Designing a minibinder against an HTH cro/C1-type domain-containing protein

The site on this target, an HTH cro/C1-type domain-containing protein, posed a mixed chemical problem. A binder had to meet a short strand with backbone groups available for hydrogen bonding, cover aliphatic and aromatic side chains, and accommodate the charged residues among them. All structures and binding effects described here were computed, and would need confirmation by experiment.

The target sequence was: MQISSLGAAIRRYRKVAGLTQAELGEKTGFDPKTISRFETGIYMPSIEALFLLANVLDVQLKAFFADMNDEDEQRAYLFGVIHKATPKDLGKLIAAVDQALSKP

The starting 64-residue binder was: SEDDEEVEIVLVPDGNPEVPAEEAGRAGGAALKITKAELRNLPDDEAEFDALFERLLRRKRAAQ

Predicted complex (target, then binder):
């Protein structure tokens, strides 16, 4: 997908990691404004920038390009989220799943 | 086959990580065709990824 899909993926994994844009910027050496522009698609990250982001976010680079409408990619994403989740985050995930699958 | 289906990605070579998206071409960036199989198997090693980028760029130039 296009630049906007890449930026959305970076934002998604930043939020999964529990980091603010400022915190991600600190860990990668980028200004928080630059992180924001990567996430919105205003700036295009270079290959080096993508590897820095992937390393800090503890994902493989290919994760940024996953088609989140593909079932196998959706399953891989959810597996990764569950595997890396803290005990506190697992509680939140259980509640969110219960909410999503509940019938009115 | 769905694995042979191509999608477009935009990659910018190393140098200036703060290139506006509309100016990516001037910074050596390229919109490149990549198969779904290639996308699923993107290298996690930077040197291998750079080699892939060069192959995709060469593929694009040959198609012009």
């Amino acid at each position: 997908m296009q630049i906007s899909s890449l930026g959305a993926a970076i934002r998604r994994y930043r939020k999964v990691a529990g980091l603010t844009q400022a915190e991600l910027g600190e860990k990668t050496g980028f200004d928080p404004k630059t992180i924001s522009r990567f996430e919105t698609g205003i700036y295009m990250p270079s290959i080096e920038a993508l590897f820095l982001l992937a390393n800090v976010l503890d994902v493989q680079l290919k994760a940024f390009f996953a088609d989140m409408n593909d079932e196998d990619e959706q399953r891989a994403y959810l597996f990764g989220v569950i595997h890396k989740a803290t005990p506190k985050d697992l509680g939140k995930l259980i509640a969110a799943v219960d909410q999503a699958l509940s019938k009115p | 086959s769905e694995d042979d289906e191509e999608v477009e990605i935009v990659l910018v070579p190393d140098g200036n990580p703060e290139v506006p998206a509309e100016e990516a071409g001037r910074a050596g960036g390229a919109a490149l065709k990549i198969t779904k199989a290639e996308l699923r198997n993107l290298p996690d090693d930077e040197a291998e990824f750079d080699a892939l980028f060069e192959r995709l760029l060469r593929r694009k130039r040959a198609a012009q």

In the starting model, binder residues Val12, Val19 and Ala21 made backbone hydrogen bonds with target Ile47, Met44 and Ile42, respectively. The binder's second and third helices covered target Ile47, Phe51, Leu61 and Phe65. Each trial applied one or two script-chosen swaps to the best design so far, called the parent. Residues below belong to the binder unless marked as the target's.

The first trial, Glu46 to Pro with Asp50 to Ala, was about neutral for predicted affinity. In the third helix, Glu46 had rested against target Phe51, which proline only grazed, and alanine gave up a marginal contact with target Ile47. Asp14 also lost its hydrogen bond and packing with target Glu48. Neither replaced acid appeared essential, and the parent was retained.

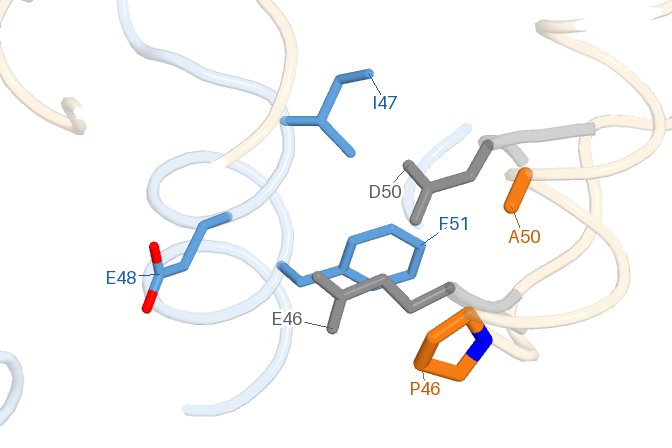
Glu46 to Pro and Asp50 to Ala, with old side chains in gray, new ones in orange, and target Ile47, Glu48 and Phe51 in blue. Dashes in these pictures mark polar contacts in a single prediction; some don't hold up in repeat predictions, and the text doesn't count them.

Swapping Glu46 to Ile and Phe49 to Ile left the modelled binder about as potent as the parent. Residue 46 moved from target Phe51 to target Glu48, while Ile49 kept target Ile47 and Leu61 but no longer reached target Phe51. An aliphatic group could apparently do much of the ring's work. Neither swap was kept.

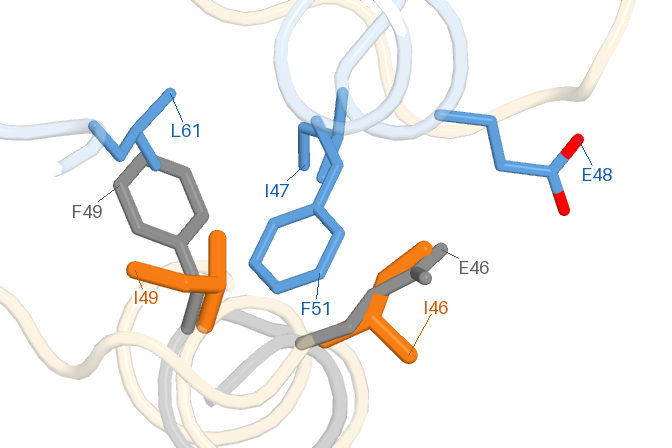
Glu46 to Ile and Phe49 to Ile beside target Ile47, Glu48, Phe51 and Leu61.

The effect of Leu39 to Trp was to reduce predicted binding. This second-helix leucine had lain against target Phe65, and the variant could not be placed reliably. The indole may have been too bulky, though no contacts were available to show it. Leucine stayed.

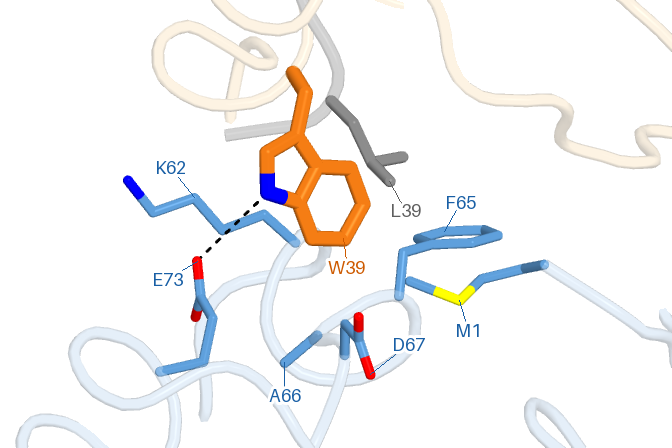
Leu39 to Trp with target residues including Lys62, Phe65 and Glu73.

In computed binding, Ala21 to Leu with Ala24 to Ile made the binder far superior to the parent. Both lay in the first helix. Leu21 preserved alanine's contact with target Ile3 and its backbone bond to target Ile42, while Ile24 reached target Met44 from a position that had made no lasting contact. Val12 also gained target Ser46. The larger side chains probably buried more nonpolar surface, although their contributions could not be separated. This variant became the parent.

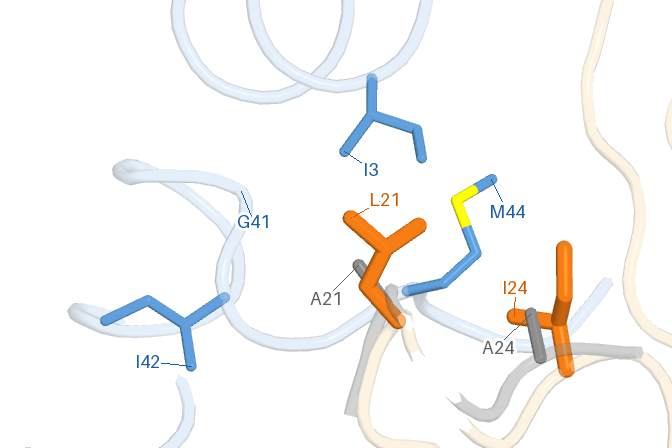
Ala21 to Leu and Ala24 to Ile beside target Ile3, Gly41, Ile42 and Met44.

With Leu42 to Trp and Asp45 to Tyr in place, the binder was predicted to bind far worse. In the loop between the second and third helices, Leu42 had nestled against target Lys62 and Phe65, whereas Asp45 had only brushed target Phe51. No dependable arrangement emerged for the variant, perhaps because the loop could not house the added rings, and both swaps were dropped.

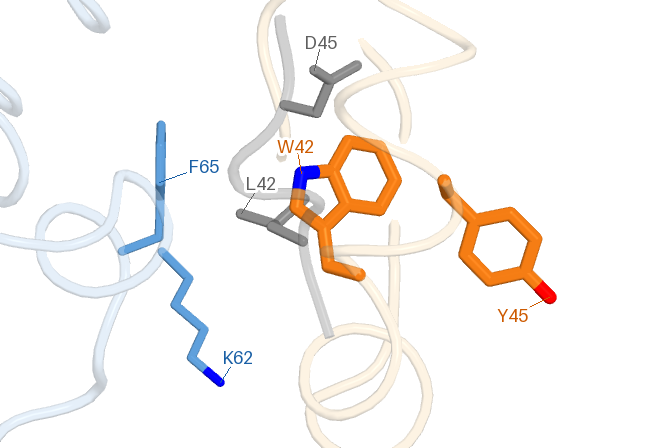
Leu42 to Trp and Asp45 to Tyr, overlaid on the parent's pose, with target Lys62 and Phe65.

The Asn16 to Pro swap reduced predicted affinity. Both residues merely skimmed target Ser46 from this loop, but nearby Asp14 lost its packing on target Glu48 and its hydrogen bond to that residue's backbone. Proline restricts backbone geometry and may have shifted the loop in this parent, which remained in place.

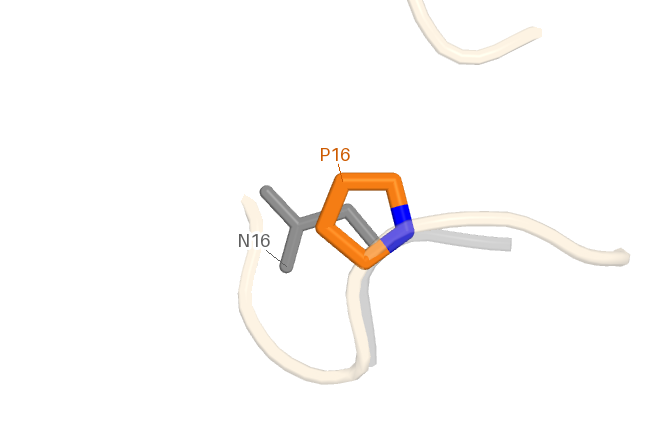
Asn16 to Pro, with no target residue near enough to be drawn.

Glu18 to Tyr rendered the modelled binder more potent than the parent. On the second strand, glutamate had hydrogen-bonded to target Thr34 and lain against target Thr34, Phe38 and Tyr43. Tyrosine gave up the bond, kept the packing and added target Phe30, while the Pro17 backbone gained a hydrogen bond to target Ser46. A ring presumably suited these aromatic surroundings better than a carboxylate. The swap was carried forward.

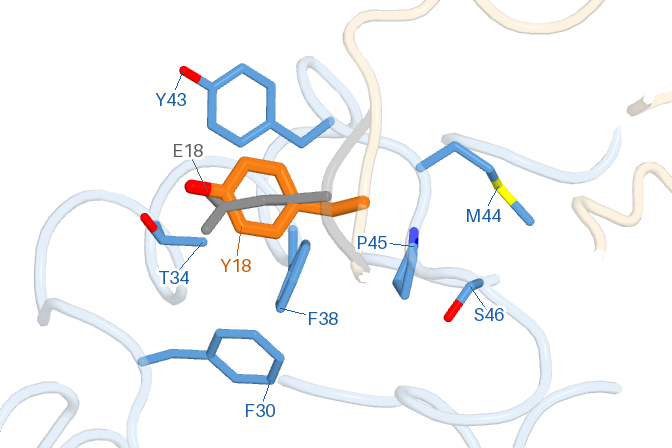
Glu18 to Tyr with target residues including Phe30, Thr34, Phe38 and Tyr43.

What Pro20 to Met and Phe53 to Pro did was sharply reduce predicted binding. Pro20, on the second strand, had met target Tyr43, and Phe53 had covered target Ile47; the variant's placement was uncertain. Proline lacks the amide hydrogen used in helical bonding, so Pro53 may have disturbed the third helix as well as removing a ring. Either swap could have been responsible, and neither was kept.

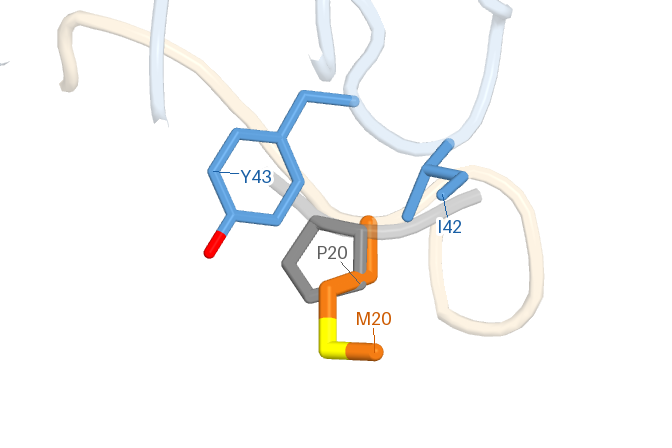
Pro20 to Met beside target Ile42 and Tyr43.

For expected binding, Glu46 to Met put the binder on par with the parent. Methionine kept target Phe51 and added target Glu48, while Ile9 lost target Phe65. Position 46 again seemed tolerant of a nonpolar residue without profiting from it, and glutamate stayed.

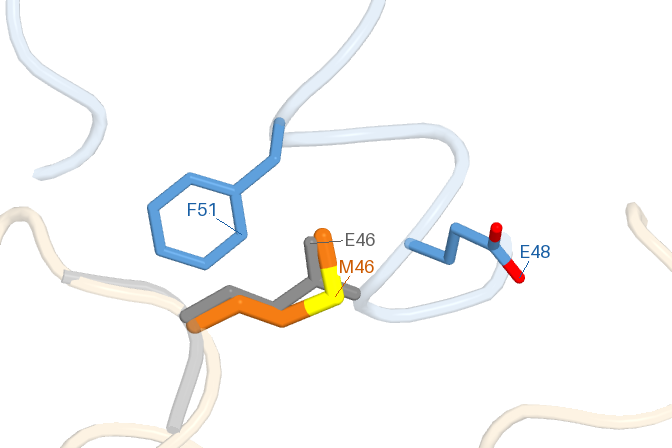
Glu46 to Met beside target Glu48 and Phe51.

Carrying Val12 to Leu and Asn16 to Pro, the binder was predicted to bind better. In the loop between the strands, Leu12 retained valine's contacts with target Met44 and Ser46 and the backbone bond to target Ile47, and extended to target Pro45. Pro16 still only skimmed target Ser46. Because proline alone had been unfavorable, the longer reach of leucine was the likelier cause, but the parent had since changed and Leu12 was never tested alone. Both swaps entered the new parent.

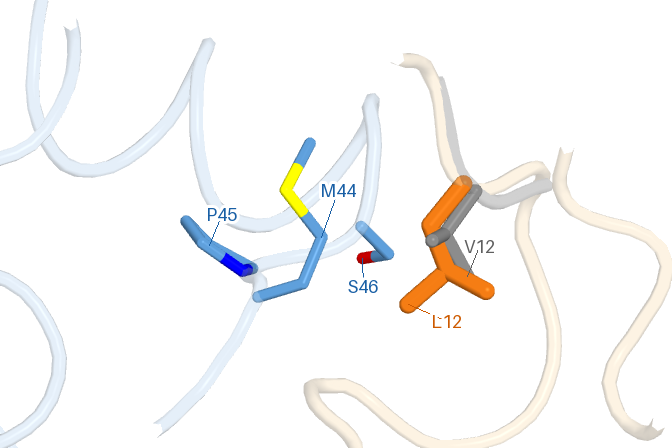
Val12 to Leu beside target Met44, Pro45 and Ser46.

The Pro13 to Ser and Arg40 to Met swaps greatly reduced computed affinity. Loop residue Pro13 had lightly touched target Ser46 and Ile47, and serine brushed only the latter. Residue 40, in the second helix, remained at the fringe of target Lys62 and Glu73. Elsewhere, Leu11 gained target Ile47, but Leu12 lost target Met44 and Pro45, and Asp14 lost its bond to target Glu48. Pro13 may therefore have held its neighbors in position, although a role for Arg40 could not be excluded. The pair was discarded.

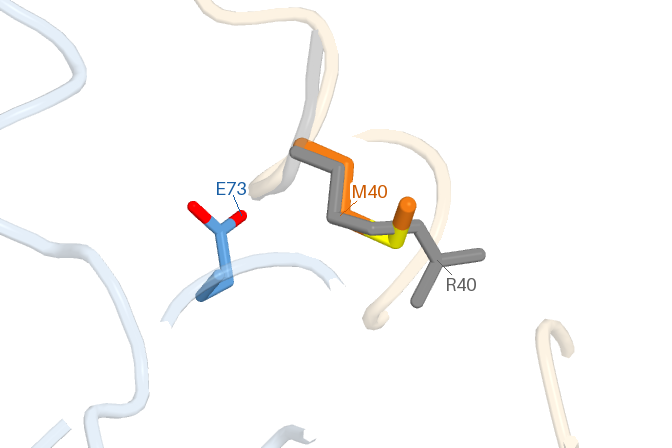
Arg40 to Met beside target Glu73.

Val19 to Gly with Glu46 to Lys made the modelled binder less potent than the parent. Gly19 kept the second strand's backbone bond to target Met44. Lys46 kept target Glu48 and Phe51, added target Ile47, and removed a close approach between negative charges. These contacts did not explain the decline, though glycine may have loosened the strand. The parent was unchanged.

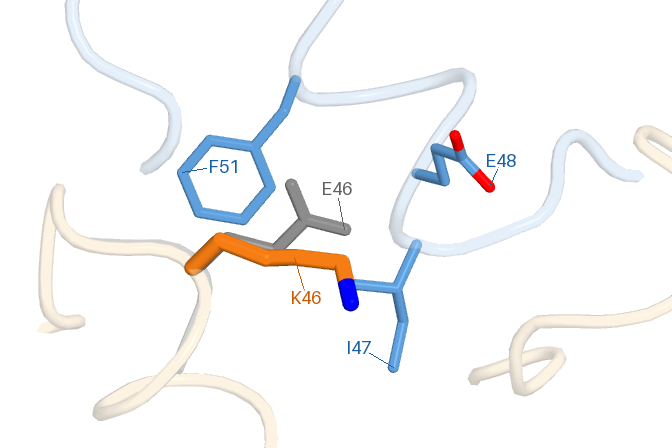
Glu46 to Lys beside target Ile47, Glu48 and Phe51.

The joint effect of Leu42 to Arg and Asp44 to His was a steep fall in predicted binding. Leu42 had lain against target Lys62 and Phe65, while its loop neighbor Asp44 had contacted target Gln60 and hydrogen-bonded to the backbone of target Leu61. The variant had no trustworthy bound model. A positive charge beside the target lysine, loss of the aspartate's bond, or both might have accounted for this. Neither swap was retained.

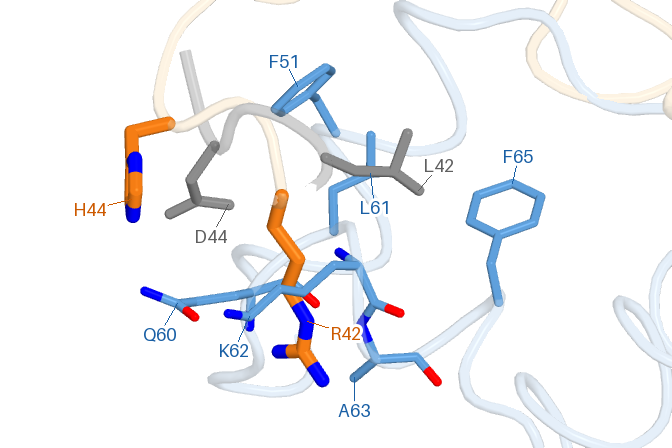
Leu42 to Arg and Asp44 to His, overlaid on the parent's pose, with target residues including Gln60, Leu61, Lys62 and Phe65.

In predicted binding, Leu21 to Val left the binder roughly level with the parent. Valine kept target Ile3 and the backbone bond to target Ile42, and added packing against target Ile42 and Tyr43, while Leu11 gained target Phe65. The extra contacts brought no evident advantage, suggesting that either aliphatic residue sufficed. Leucine stayed.

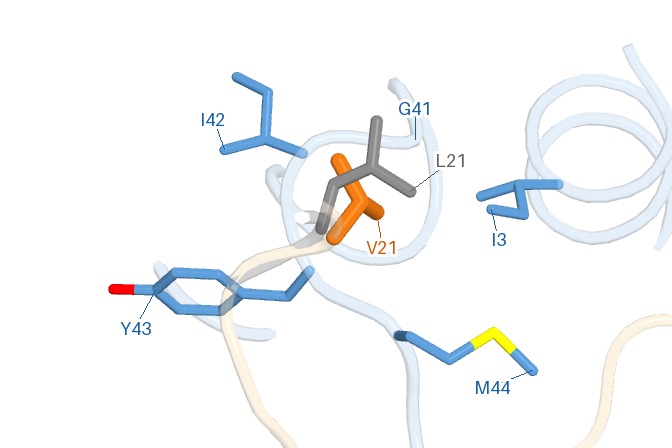
Leu21 to Val with target residues including Ile3, Ile42 and Tyr43.

With Val10 to Ser in place, the binder was expected to bind about as well as before. This first-strand valine had rested on target Ile3 and Met44, whereas serine only grazed target Met1 and Met44. Leu11 again gained target Phe65, so the lost packing was perhaps minor or compensated. The swap was not adopted.

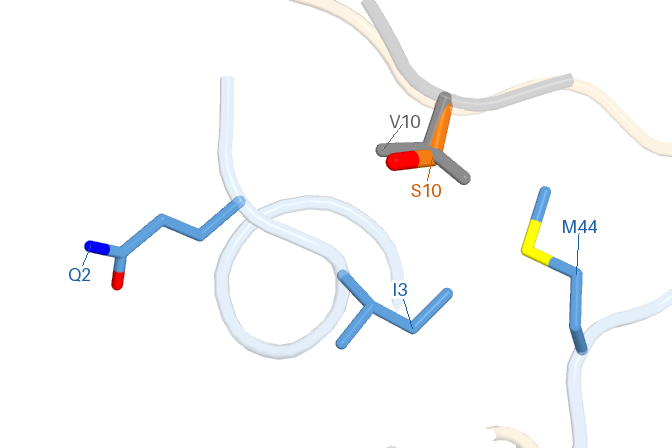
Val10 to Ser beside target Gln2, Ile3 and Met44.

The Pro17 to Trp and Pro20 to Leu swaps lowered predicted affinity by a wide margin. Loop residue Pro17 had contacted target Phe30 and hydrogen-bonded through its backbone to target Ser46, and Pro20 had met target Tyr43. The variant could not be positioned with confidence. The prolines may have stiffened the segment facing the target strand, but neither was changed alone. Both were preserved.

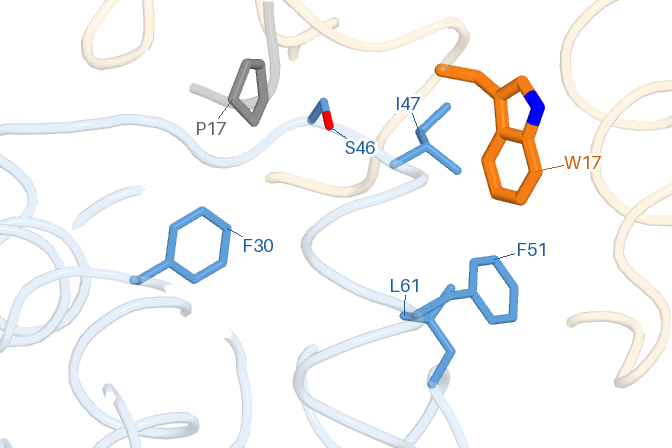
Pro17 to Trp, overlaid on the parent's pose, with target residues including Phe30, Ser46 and Ile47.

Tyr18 to Arg rendered the modelled binder far less potent than the parent. Arginine kept target Thr34, Phe38 and Tyr43 but lost target Phe30. Asp14 also lost its bond and packing with target Glu48, and Pro17 a hydrogen bond to target Ser46. Residues of both charges had now fared worse than tyrosine, which supported a preference for a neutral ring. Tyrosine stayed.

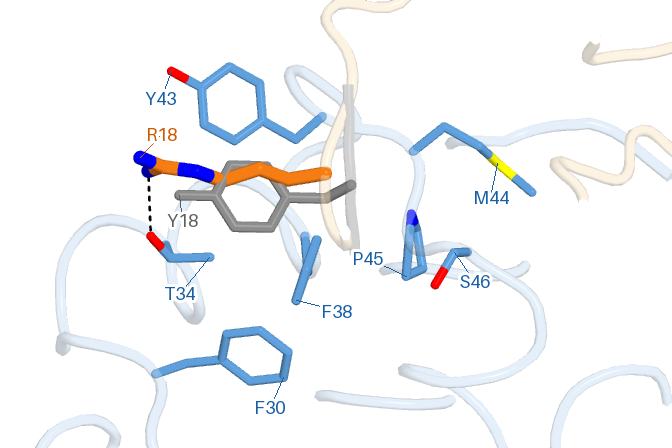
Tyr18 to Arg with target residues including Phe30, Thr34, Phe38 and Tyr43.

What Val19 to Gly did on its own was greatly reduce predicted binding. The backbone bond to target Met44 survived, but Val10 lost target Met44, Leu12 lost target Pro45, and Asp14 no longer lay against target Glu48. Valine favors strand geometry and probably kept these neighbors aligned. The same parent had suffered less when Glu46 to Lys accompanied this swap, suggesting that lysine partly compensated, perhaps through its opposite charge to target Glu48. Valine was retained.

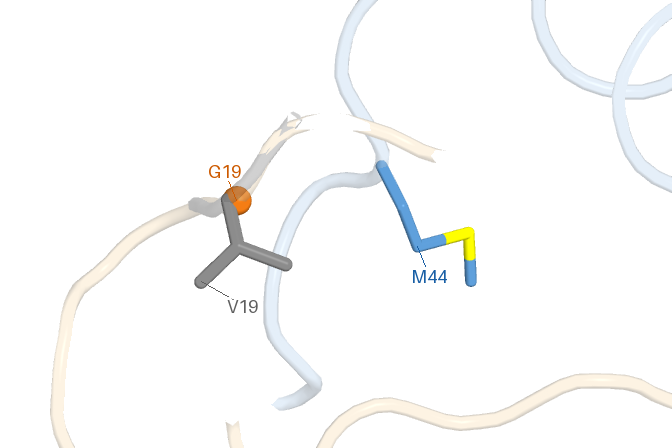
Val19 to Gly beside target Met44.

The best design overall came from the tenth trial and carried Val12 to Leu, Asn16 to Pro, Glu18 to Tyr, Ala21 to Leu and Ala24 to Ile. It was predicted to bind far better than the starting binder, and its interface was modelled with confidence.

Its sequence was: SEDDEEVEIVLLPDGPPYVPLEEIGRAGGAALKITKAELRNLPDDEAEFDALFERLLRRKRAAQ

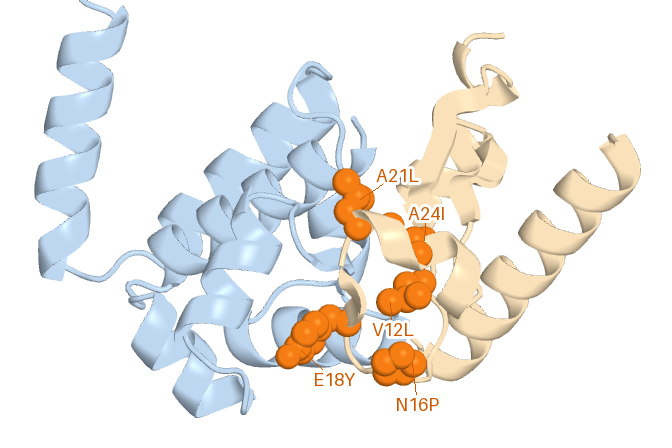
The whole final complex, with the target in pale blue, the binder in pale orange, and side chains that differ from the start as orange spheres.

Taken together, the predictions favored backbone hydrogen bonds from binder positions 12, 17, 19 and 21 to the target stretch from Ile42 to Ile47, surrounded by nonpolar packing. The clearest side-chain preference was for tyrosine at 18, against target Phe30, Phe38 and Tyr43. Aliphatic residues at 21 and 24, facing target Ile3 and Met44, were favored as a pair, with leucine or valine serving at 21. Leucine at 12, reaching target Pro45, was favored in company with Pro16.

On the adjoining patch, the predictions favored keeping Leu39 and Leu42 against target Phe65, Asp44 at the backbone of target Leu61, and hydrophobic residues at 49 and 53 over target Ile47, though most of this evidence came from paired swaps. Positions 10 and 46 were permissive. The changes to avoid were a charge at 18, glycine at 19 and tryptophan at 39, and, with less certain attribution, a bulky or charged residue at 42, proline at 53, and loss of the prolines at 13, 17 and 20.